The binder covers a patch on a TfoX N-terminal domain-containing protein from Actinomycetota, where strands and loops present methionine and phenylalanine side chains alongside polar and charged ones. It is a helical minibinder of 86 residues. All structures and binding outcomes described here come from computation, not measurement.

Target sequence: MMPKVSEEAIAEYDAVAAGLESAGVVRGSMFGMPCLKTGKKVLAGMFGDAMTFKLPPEPREKALALPGVEAFDPGMGRPMKEWVVIPLTQSAVWPDYAAEALEYVAG

Starting binder sequence: SKLYYLVQAALMLYQRFEAEGGELPEEDMEELDRMFKRVLREGDERVFRRAFRLLVRLMRKNPGYTREVRRKERRVRRKIRRLLGN

Predicted starting complex, target first:
């Protein structure tokens, strides 16, 4: 089997991107993976069937409390990890966290 | 697919590099993006190896290529060996 990002994940990602176009967020690409940018700064991206978001501490902690949400890079050497991965099963919250990420990255 | 996972691993490696203070020129990032996009579209293992080799070469010239980045790179290389057979 050659799994790909599902059509559902792509559709939900596209809806998030569309919802932020009026705020100046544009679609981009990093290593062939779709991402959302404000200016040169990446605020979110696709990660498999999930999305990643760059978040400040309080929204990050709230996101991590949801089922299936994980720190994006739990590796060593970074005491403050700002990225979370929110699975497709939680896609209903993607727009809210994209808005939080935009505010964080733009501010 | 195995190449999708490997491209994700390469992206995570780059993100560790960036977290360590690394930065690559925009033109190099665009070239890497084109190569990995081609990998994902065509399923071409040879292009993946070329793209990964380029990524590592570029990172090694940069002060962000720290011990932590080297450790992550080794983990990705083991995954490449396991999934692609080299």
């Amino acid at each position: 089997m050659m799994p790909k990002v599902s059509e559902e994940a792509i559709a939900e990602y596209d809806a998030v991107a569309a919802g932020l176009e009026s705020a100046g967020v544009v679609r981009g690409s990093m290593f062939g993976m779709p991402c959302l940018k404000t200016g040169k700064k990446v605020l979110a991206g696709m990660f498999g069937d999930a999305m990643t978001f760059k978040l400040p501490p309080e929204p990050r902690e709230k996101a991590l409390a949801l089922p299936g949400v994980e720190a994006f890079d739990p590796g060593m050497g970074r005491p403050m990890k700002e990225w979370v991965v929110i699975p497709l099963t939680q896609s209903a919250v993607w727009p809210d966290y994209a808005a939080e990420a935009l505010e964080y990255v733009a501010g | 697919s195995k190449l999708y996972y490997l491209v994700q691993a390469a992206l995570m490696l780059y993100q560790r590099f960036e977290a360590e203070g690394g930065e690559l020129p925009e033109e190099d990032m665009e070239e890497l993006d084109r190569m990995f996009k081609r990998v994902l579209r065509e399923g071409d293992e040879r292009v993946f190896r070329r793209a990964f080799r380029l990524l590592v070469r570029l990172m090694r010239k940069n002060p962000g290529y720290t011990r932590e980045v080297r450790r992550k790179e080794r983990r990705v290389r083991r995954k490449i060996r396991r999934l692609l057979g080299n």

At the start, binder helices 1 and 2 make most of the contacts. With one residue from helix 3, they surround target Phe31, and helix 1 also lies across target Met33, Phe47 and Phe72. Each round mutates the best design so far, called the reference, and compares the variant with it.

## Round 1: Asp33

Asp33→Ile, in binder helix 2, gives a variant that is expected to be a much weaker binder. The aspartate hydrogen-bonds to target Ser29 and to the backbone of Phe31 and Gly32. An isoleucine side chain cannot make these bonds, which probably anchor the target loop. The variant has no reliable bound model, so its contacts are unknown.

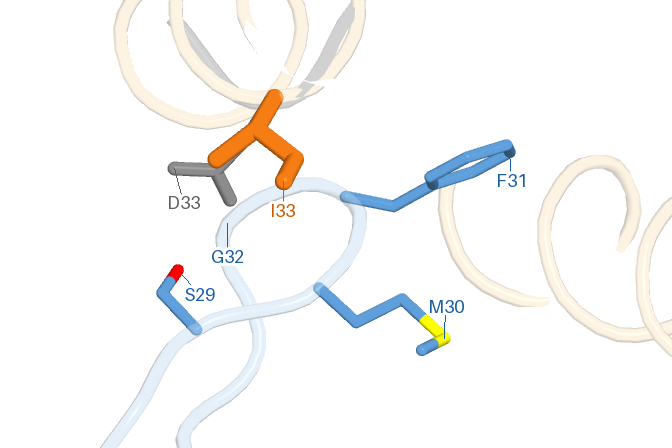
Asp33→Ile, overlaid on the reference pose near target Ser29, Phe31 and Gly32, with the old side chain gray, the new one orange and target residues blue. These views use one predicted model apiece and draw its polar contacts as dashes; the discussion ignores those that don't recur across predictions.

## Round 2: Gln15, Ala19 and Phe36

With Gln15→Gly and Ala19→Lys in helix 1 and Phe36→Tyr in helix 2, predicted binding is about the same, and the reference stays. Glycine gives up the contact with target Phe72, position 19 remains unengaged, and tyrosine rests against target Phe31 as phenylalanine does. The mutations could each be neutral, or their effects could cancel.

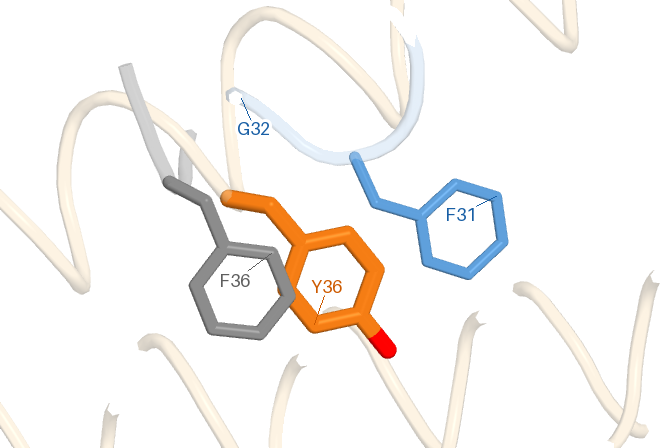
Phe36→Tyr beside target Phe31 and Gly32.

## Round 3: Tyr4 and Phe36

A weaker binder is expected from Tyr4→Trp, in helix 1, combined with Phe36→Val. Tyr4 touches target Val5, Met33 and Gly48 and hydrogen-bonds to the Gly48 backbone. Tryptophan lies against target Pro3, Met33 and Phe47 without that bond. The smaller valine still reaches target Phe31, but binder Val7, Gln8 and Leu11 lose target Met33. Either mutation could be responsible.

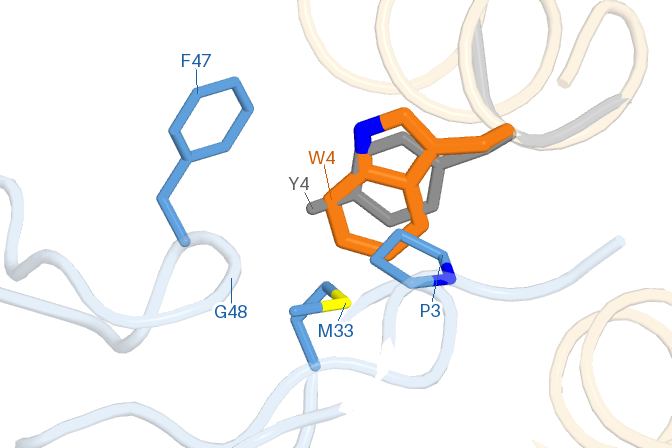
Tyr4→Trp near target Pro3, Met33, Phe47 and Gly48, with the old binder overlaid on the new pose.

## Round 4: Ala19, Leu32 and Leu55

The variant carrying Ala19→Gln, Leu32→Gln and Leu55→Tyr is expected to be a weaker binder. Leu32 in helix 2 and Leu55 in helix 3 both flank target Phe31. Tyr55 keeps that contact, Gln32 loses it, and Gln19 finds no lasting partner. More polar surroundings may suit the phenyl ring poorly, although no mutation is tested alone.

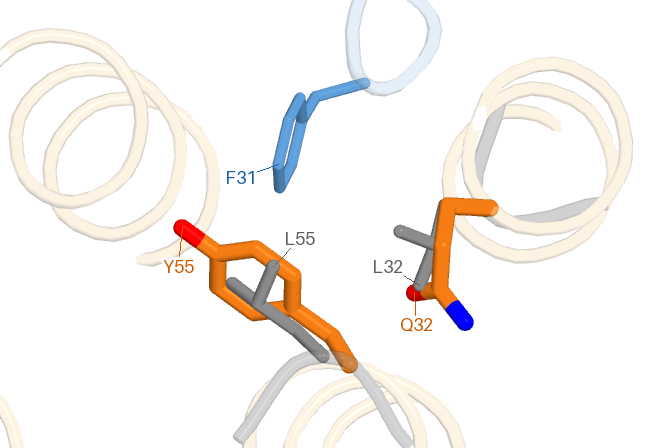
Leu55→Tyr and Leu32→Gln around target Phe31, with the old binder overlaid on the new pose.

## Round 5: Leu11

Leu11→Phe, in helix 1, leaves expected binding essentially unchanged and is not kept. Both side chains contact target Met30, Phe31 and Met33. The larger ring seems to be accommodated through small adjustments: binder Tyr4 and Val7 lose target Met33 and binder Leu32 loses target Phe31, while binder Lys72 gains target Met76.

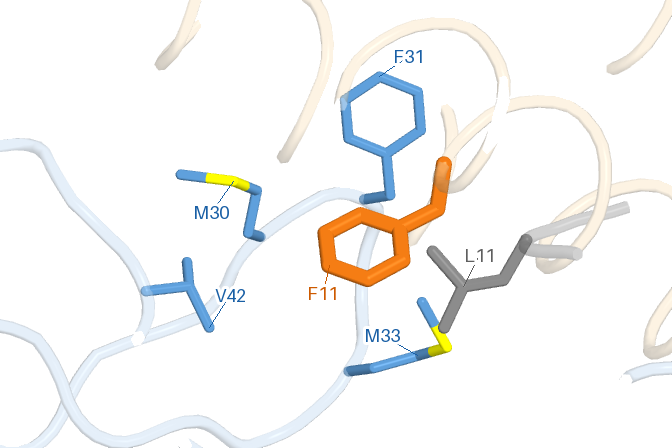
Leu11→Phe among target Met30, Phe31, Met33 and Val42.

## Round 6: Arg16

After Arg16→Tyr in helix 1, the design is expected to be neither a stronger nor a weaker binder, so the reference stands. Arginine only grazes the target stretch from Gly75 to Arg78, and tyrosine only brushes target Met80. Trading one marginal contact for another plausibly changes little.

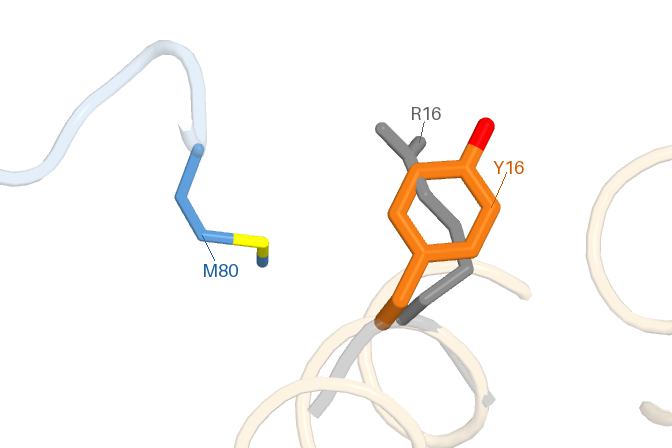
Arg16→Tyr near target Met80, with the old binder overlaid on the new pose.

## Round 7: Val7

Val7→Ile, in helix 1, is expected to give a comparable binder and is not carried forward. Isoleucine is one carbon larger and, like valine, branches next to the backbone. It meets the same target residues, Phe31 and Met33, while binder Leu11 loses Met33. The extra bulk appears to redistribute the packing without improving it.

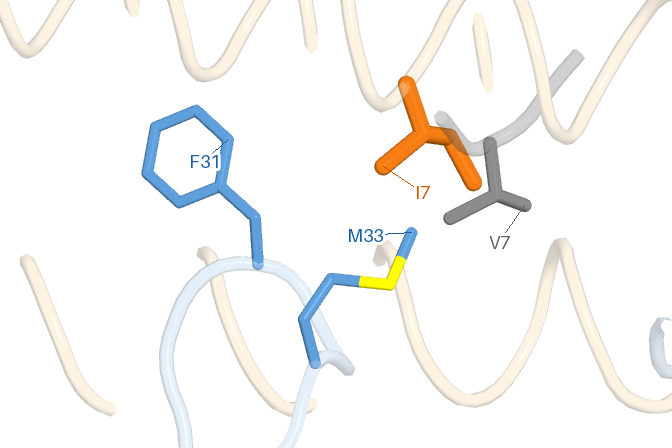
Val7→Ile against target Phe31 and Met33.

## Round 8: Leu11 and Lys37

Pairing Leu11→Gln with Lys37→Arg, in helix 2, is expected to make a weaker binder. Gln11 retains leucine's neighbors and adds a hydrogen bond to the backbone of target Met30. Arg37 stays against target Gly32 and adds a bond to Ser29, which no longer packs against binder Asp33. The new bonds may fail to repay the cost of placing an amide among hydrophobic side chains, or arginine may disturb Asp33.

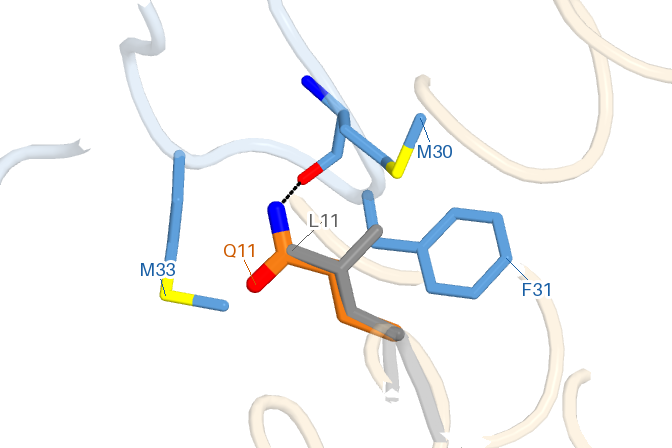
Leu11→Gln among target Met30, Phe31 and Met33, with the old binder overlaid on the new pose.

## Round 9: Arg16

With Arg16→Gln, the design is expected to be a stronger binder and becomes the reference. Glutamine has no persistent target contact, so local packing does not explain the result. Elsewhere, binder Tyr4, Tyr5 and Ala9 pick up target Met2, Phe47 and Met76, respectively. Removing a positive charge near target Arg78 cannot be the whole reason, since tyrosine removes it too without benefit.

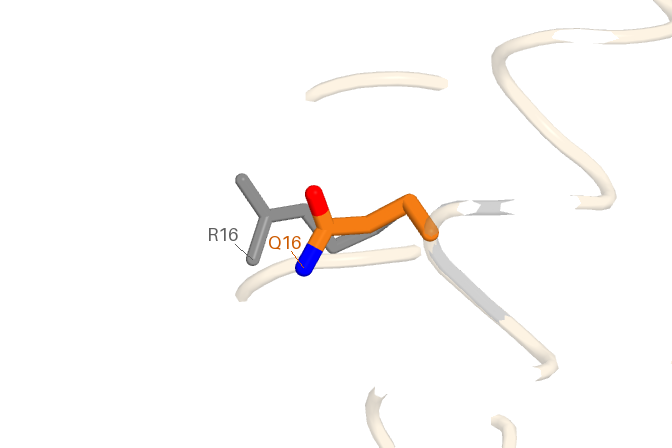
Arg16→Gln, with the old binder overlaid on the new pose and no target residue close enough to draw.

## Round 10: Gln15, Gln16 and Ala19

Gln15→Met, Gln16→Arg and Ala19→Glu together yield what is expected to be a stronger binder. All are carried forward, restoring arginine at position 16.

In the outgoing reference, these helix 1 positions hardly engage the target. Now Met15 lies against target Phe72 and Trp83. Arg16 forms a salt bridge with target Asp73 and a hydrogen bond to the backbone of target Arg78, though it sits near that residue's positive charge. Glu19 pairs with Arg78, touches target Met80 and Lys81, and bonds to the Lys81 backbone. Binder Glu20 and Lys72 add salt bridges to target Arg78 and Asp73, respectively. The glutamates may offset the repulsion between the arginines, but the credit belongs to the mutations as a group.

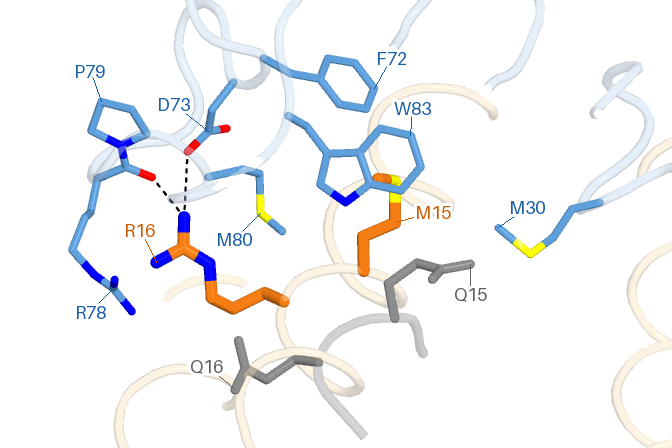
Gln15→Met and Gln16→Arg near target Phe72, Asp73, Arg78, Met80 and Trp83.

## Round 11: Phe36 and Arg75

Phe36→Tyr comes with Arg75→Val, in helix 4, and the result is expected to be a stronger binder, making it the new reference. Tyr36 preserves the aromatic contact with target Phe31. Val75 gives up arginine's packing and backbone hydrogen bond with target Met76. These contacts do not account for the gain, and neither mutation is isolated.

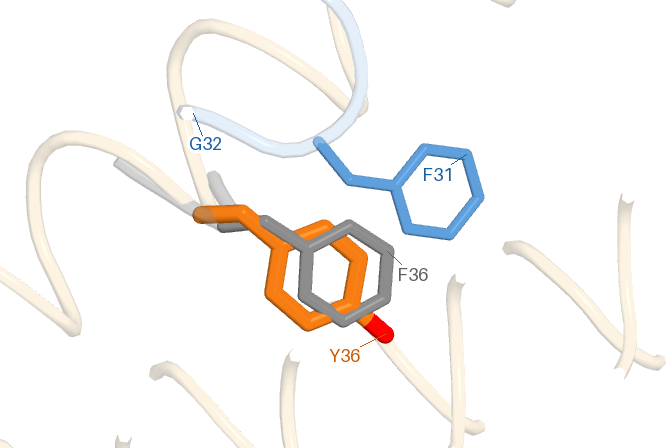
Phe36→Tyr next to target Phe31 and Gly32.

## Round 12: Glu19

A much weaker binder is expected from Glu19→Ile. Isoleucine still touches target Met80 but loses the salt bridge to target Arg78 and the bond to the Lys81 backbone. The bridge from binder Arg16 to target Asp73 also disappears. This single mutation suggests that the carboxylate supports the wider polar network.

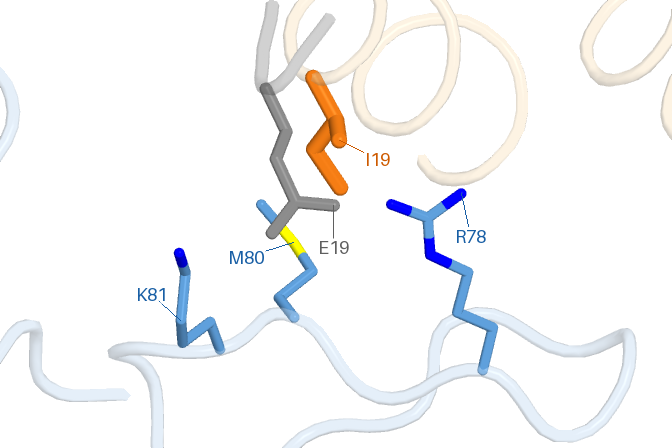
Glu19→Ile beside target Arg78, Met80 and Lys81.

## Round 13: Gln8

Gln8→Leu, in helix 1, is expected to produce a weaker binder. Leucine keeps glutamine's contacts with target Met33 and Phe47 and adds Pro74, seemingly a good hydrophobic match. However, binder Met12 and Arg16 both lose their hold on target Asp73. The extra local packing may come at the expense of interactions farther along the helix.

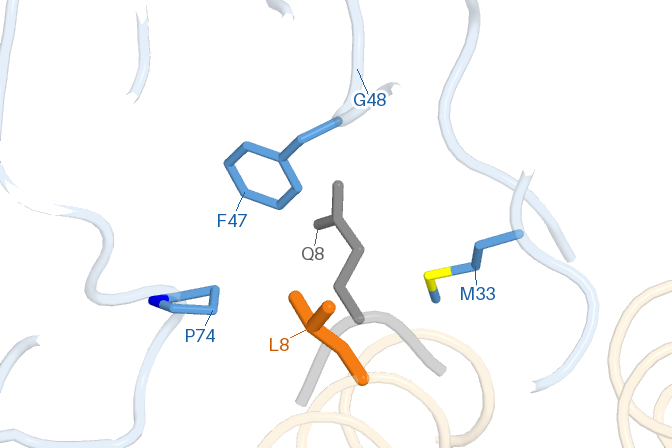
Gln8→Leu near target Met33, Phe47 and Pro74.

## Round 14: Leu11 and Met29

With Leu11→Ile and, in helix 2, Met29→His, the design is expected to be a much weaker binder. Ile11 keeps target Met30 and Phe31 and adds Met33, but binder Val7 loses both Phe31 and Met33. His29 only skims target Met30, where methionine sits snugly. Isoleucine's different branching, histidine's polarity or both may loosen this hydrophobic cluster.

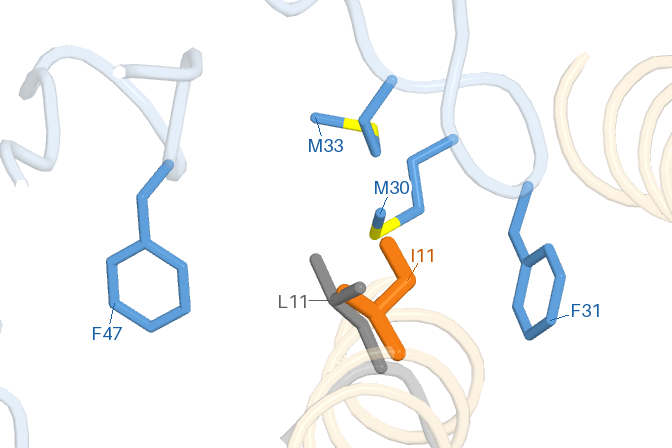
Leu11→Ile among target Met30, Phe31, Met33 and Phe47.

## Round 15: Leu11

On the current reference, Leu11→Phe is expected to give a much weaker binder. The ring reaches beyond target Met30 and Phe31 to Met33 and Phe72, while binder Tyr4 and Val7 lose Met33 and binder Met15 loses Phe72. The same mutation is neutral in round 5, so its effect depends on the background. Here it may compete with Met15, which the earlier design lacks.

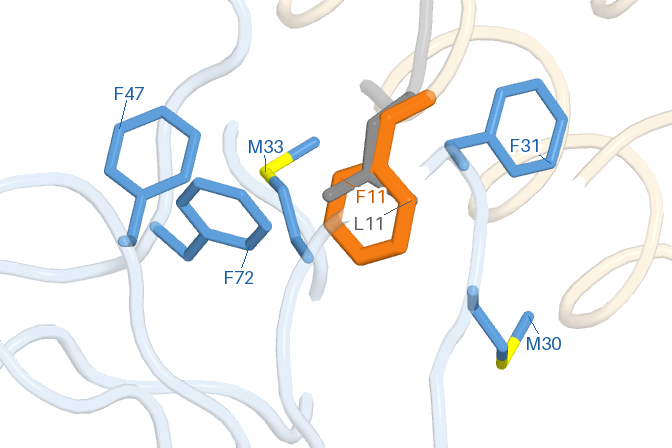
Leu11→Phe near target Met30, Phe31, Met33 and Phe72.

## Round 16: Met15 and Leu40

The combination of Met15→Ile and Leu40→Ile, in helix 2, is expected to be a weaker binder. Ile15 keeps target Trp83 but exchanges Phe72 for Val42. Ile40 adds target Met33 to leucine's contacts with Met2 and Gly32. The binder shifts on the target, and its Arg16 loses the bonds to target Asp73 and the Arg78 backbone. That movement may explain the decline, but it cannot be assigned to either mutation.

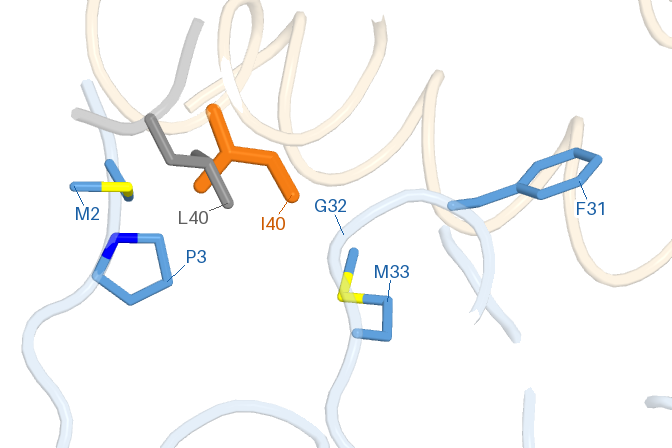
Leu40→Ile near target Met2, Gly32 and Met33.

## What the predictions favor

The best design is the reference from round 11, which is expected to be a much stronger binder than the start and has a confidently modelled interface. Its net mutations are Gln15→Met, Ala19→Glu, Phe36→Tyr and Arg75→Val.

Final binder sequence: SKLYYLVQAALMLYMRFEEEGGELPEEDMEELDRMYKRVLREGDERVFRRAFRLLVRLMRKNPGYTREVRRKERVVRRKIRRLLGN

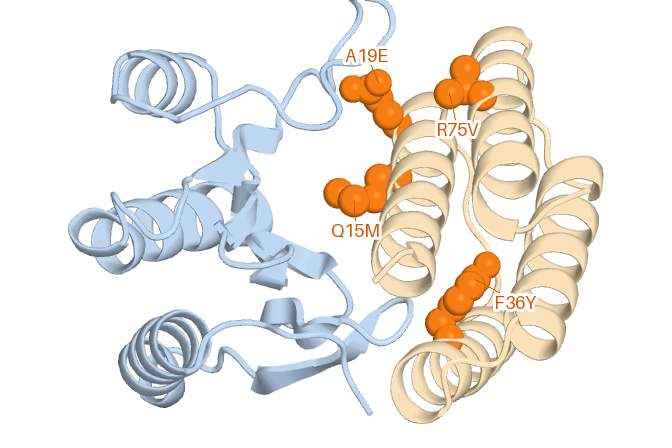
The final complex, with the target pale blue, the binder pale orange and side chains that differ from the start as orange spheres.

The predictions favor a hydrophobic enclosure for target Phe31, built from binder Val7, Ala10, Leu11, Tyr14, Leu55 and an aromatic ring at position 36. Leucine is the safest choice at position 11, where phenylalanine is tolerated in only one background. Around this core, they favor Asp33 for its hydrogen bonds to target Ser29 and the adjoining loop, Tyr4 for its bond to target Gly48, and glutamine over leucine at position 8.

Farther along helix 1, the favored arrangement has a flexible hydrophobic Met15 against target Phe72 and Trp83, with complementary charges beside it: Arg16 for target Asp73 and Glu19 for target Arg78. Of these, Glu19 has the most direct support.

Above all, the predictions argue against replacing the carboxylates of binder Asp33 and Glu19 with hydrophobic side chains. They also suggest avoiding polar substitutions at the leucines around target Phe31, and any side chain that gains a contact of its own while breaking up the charged network.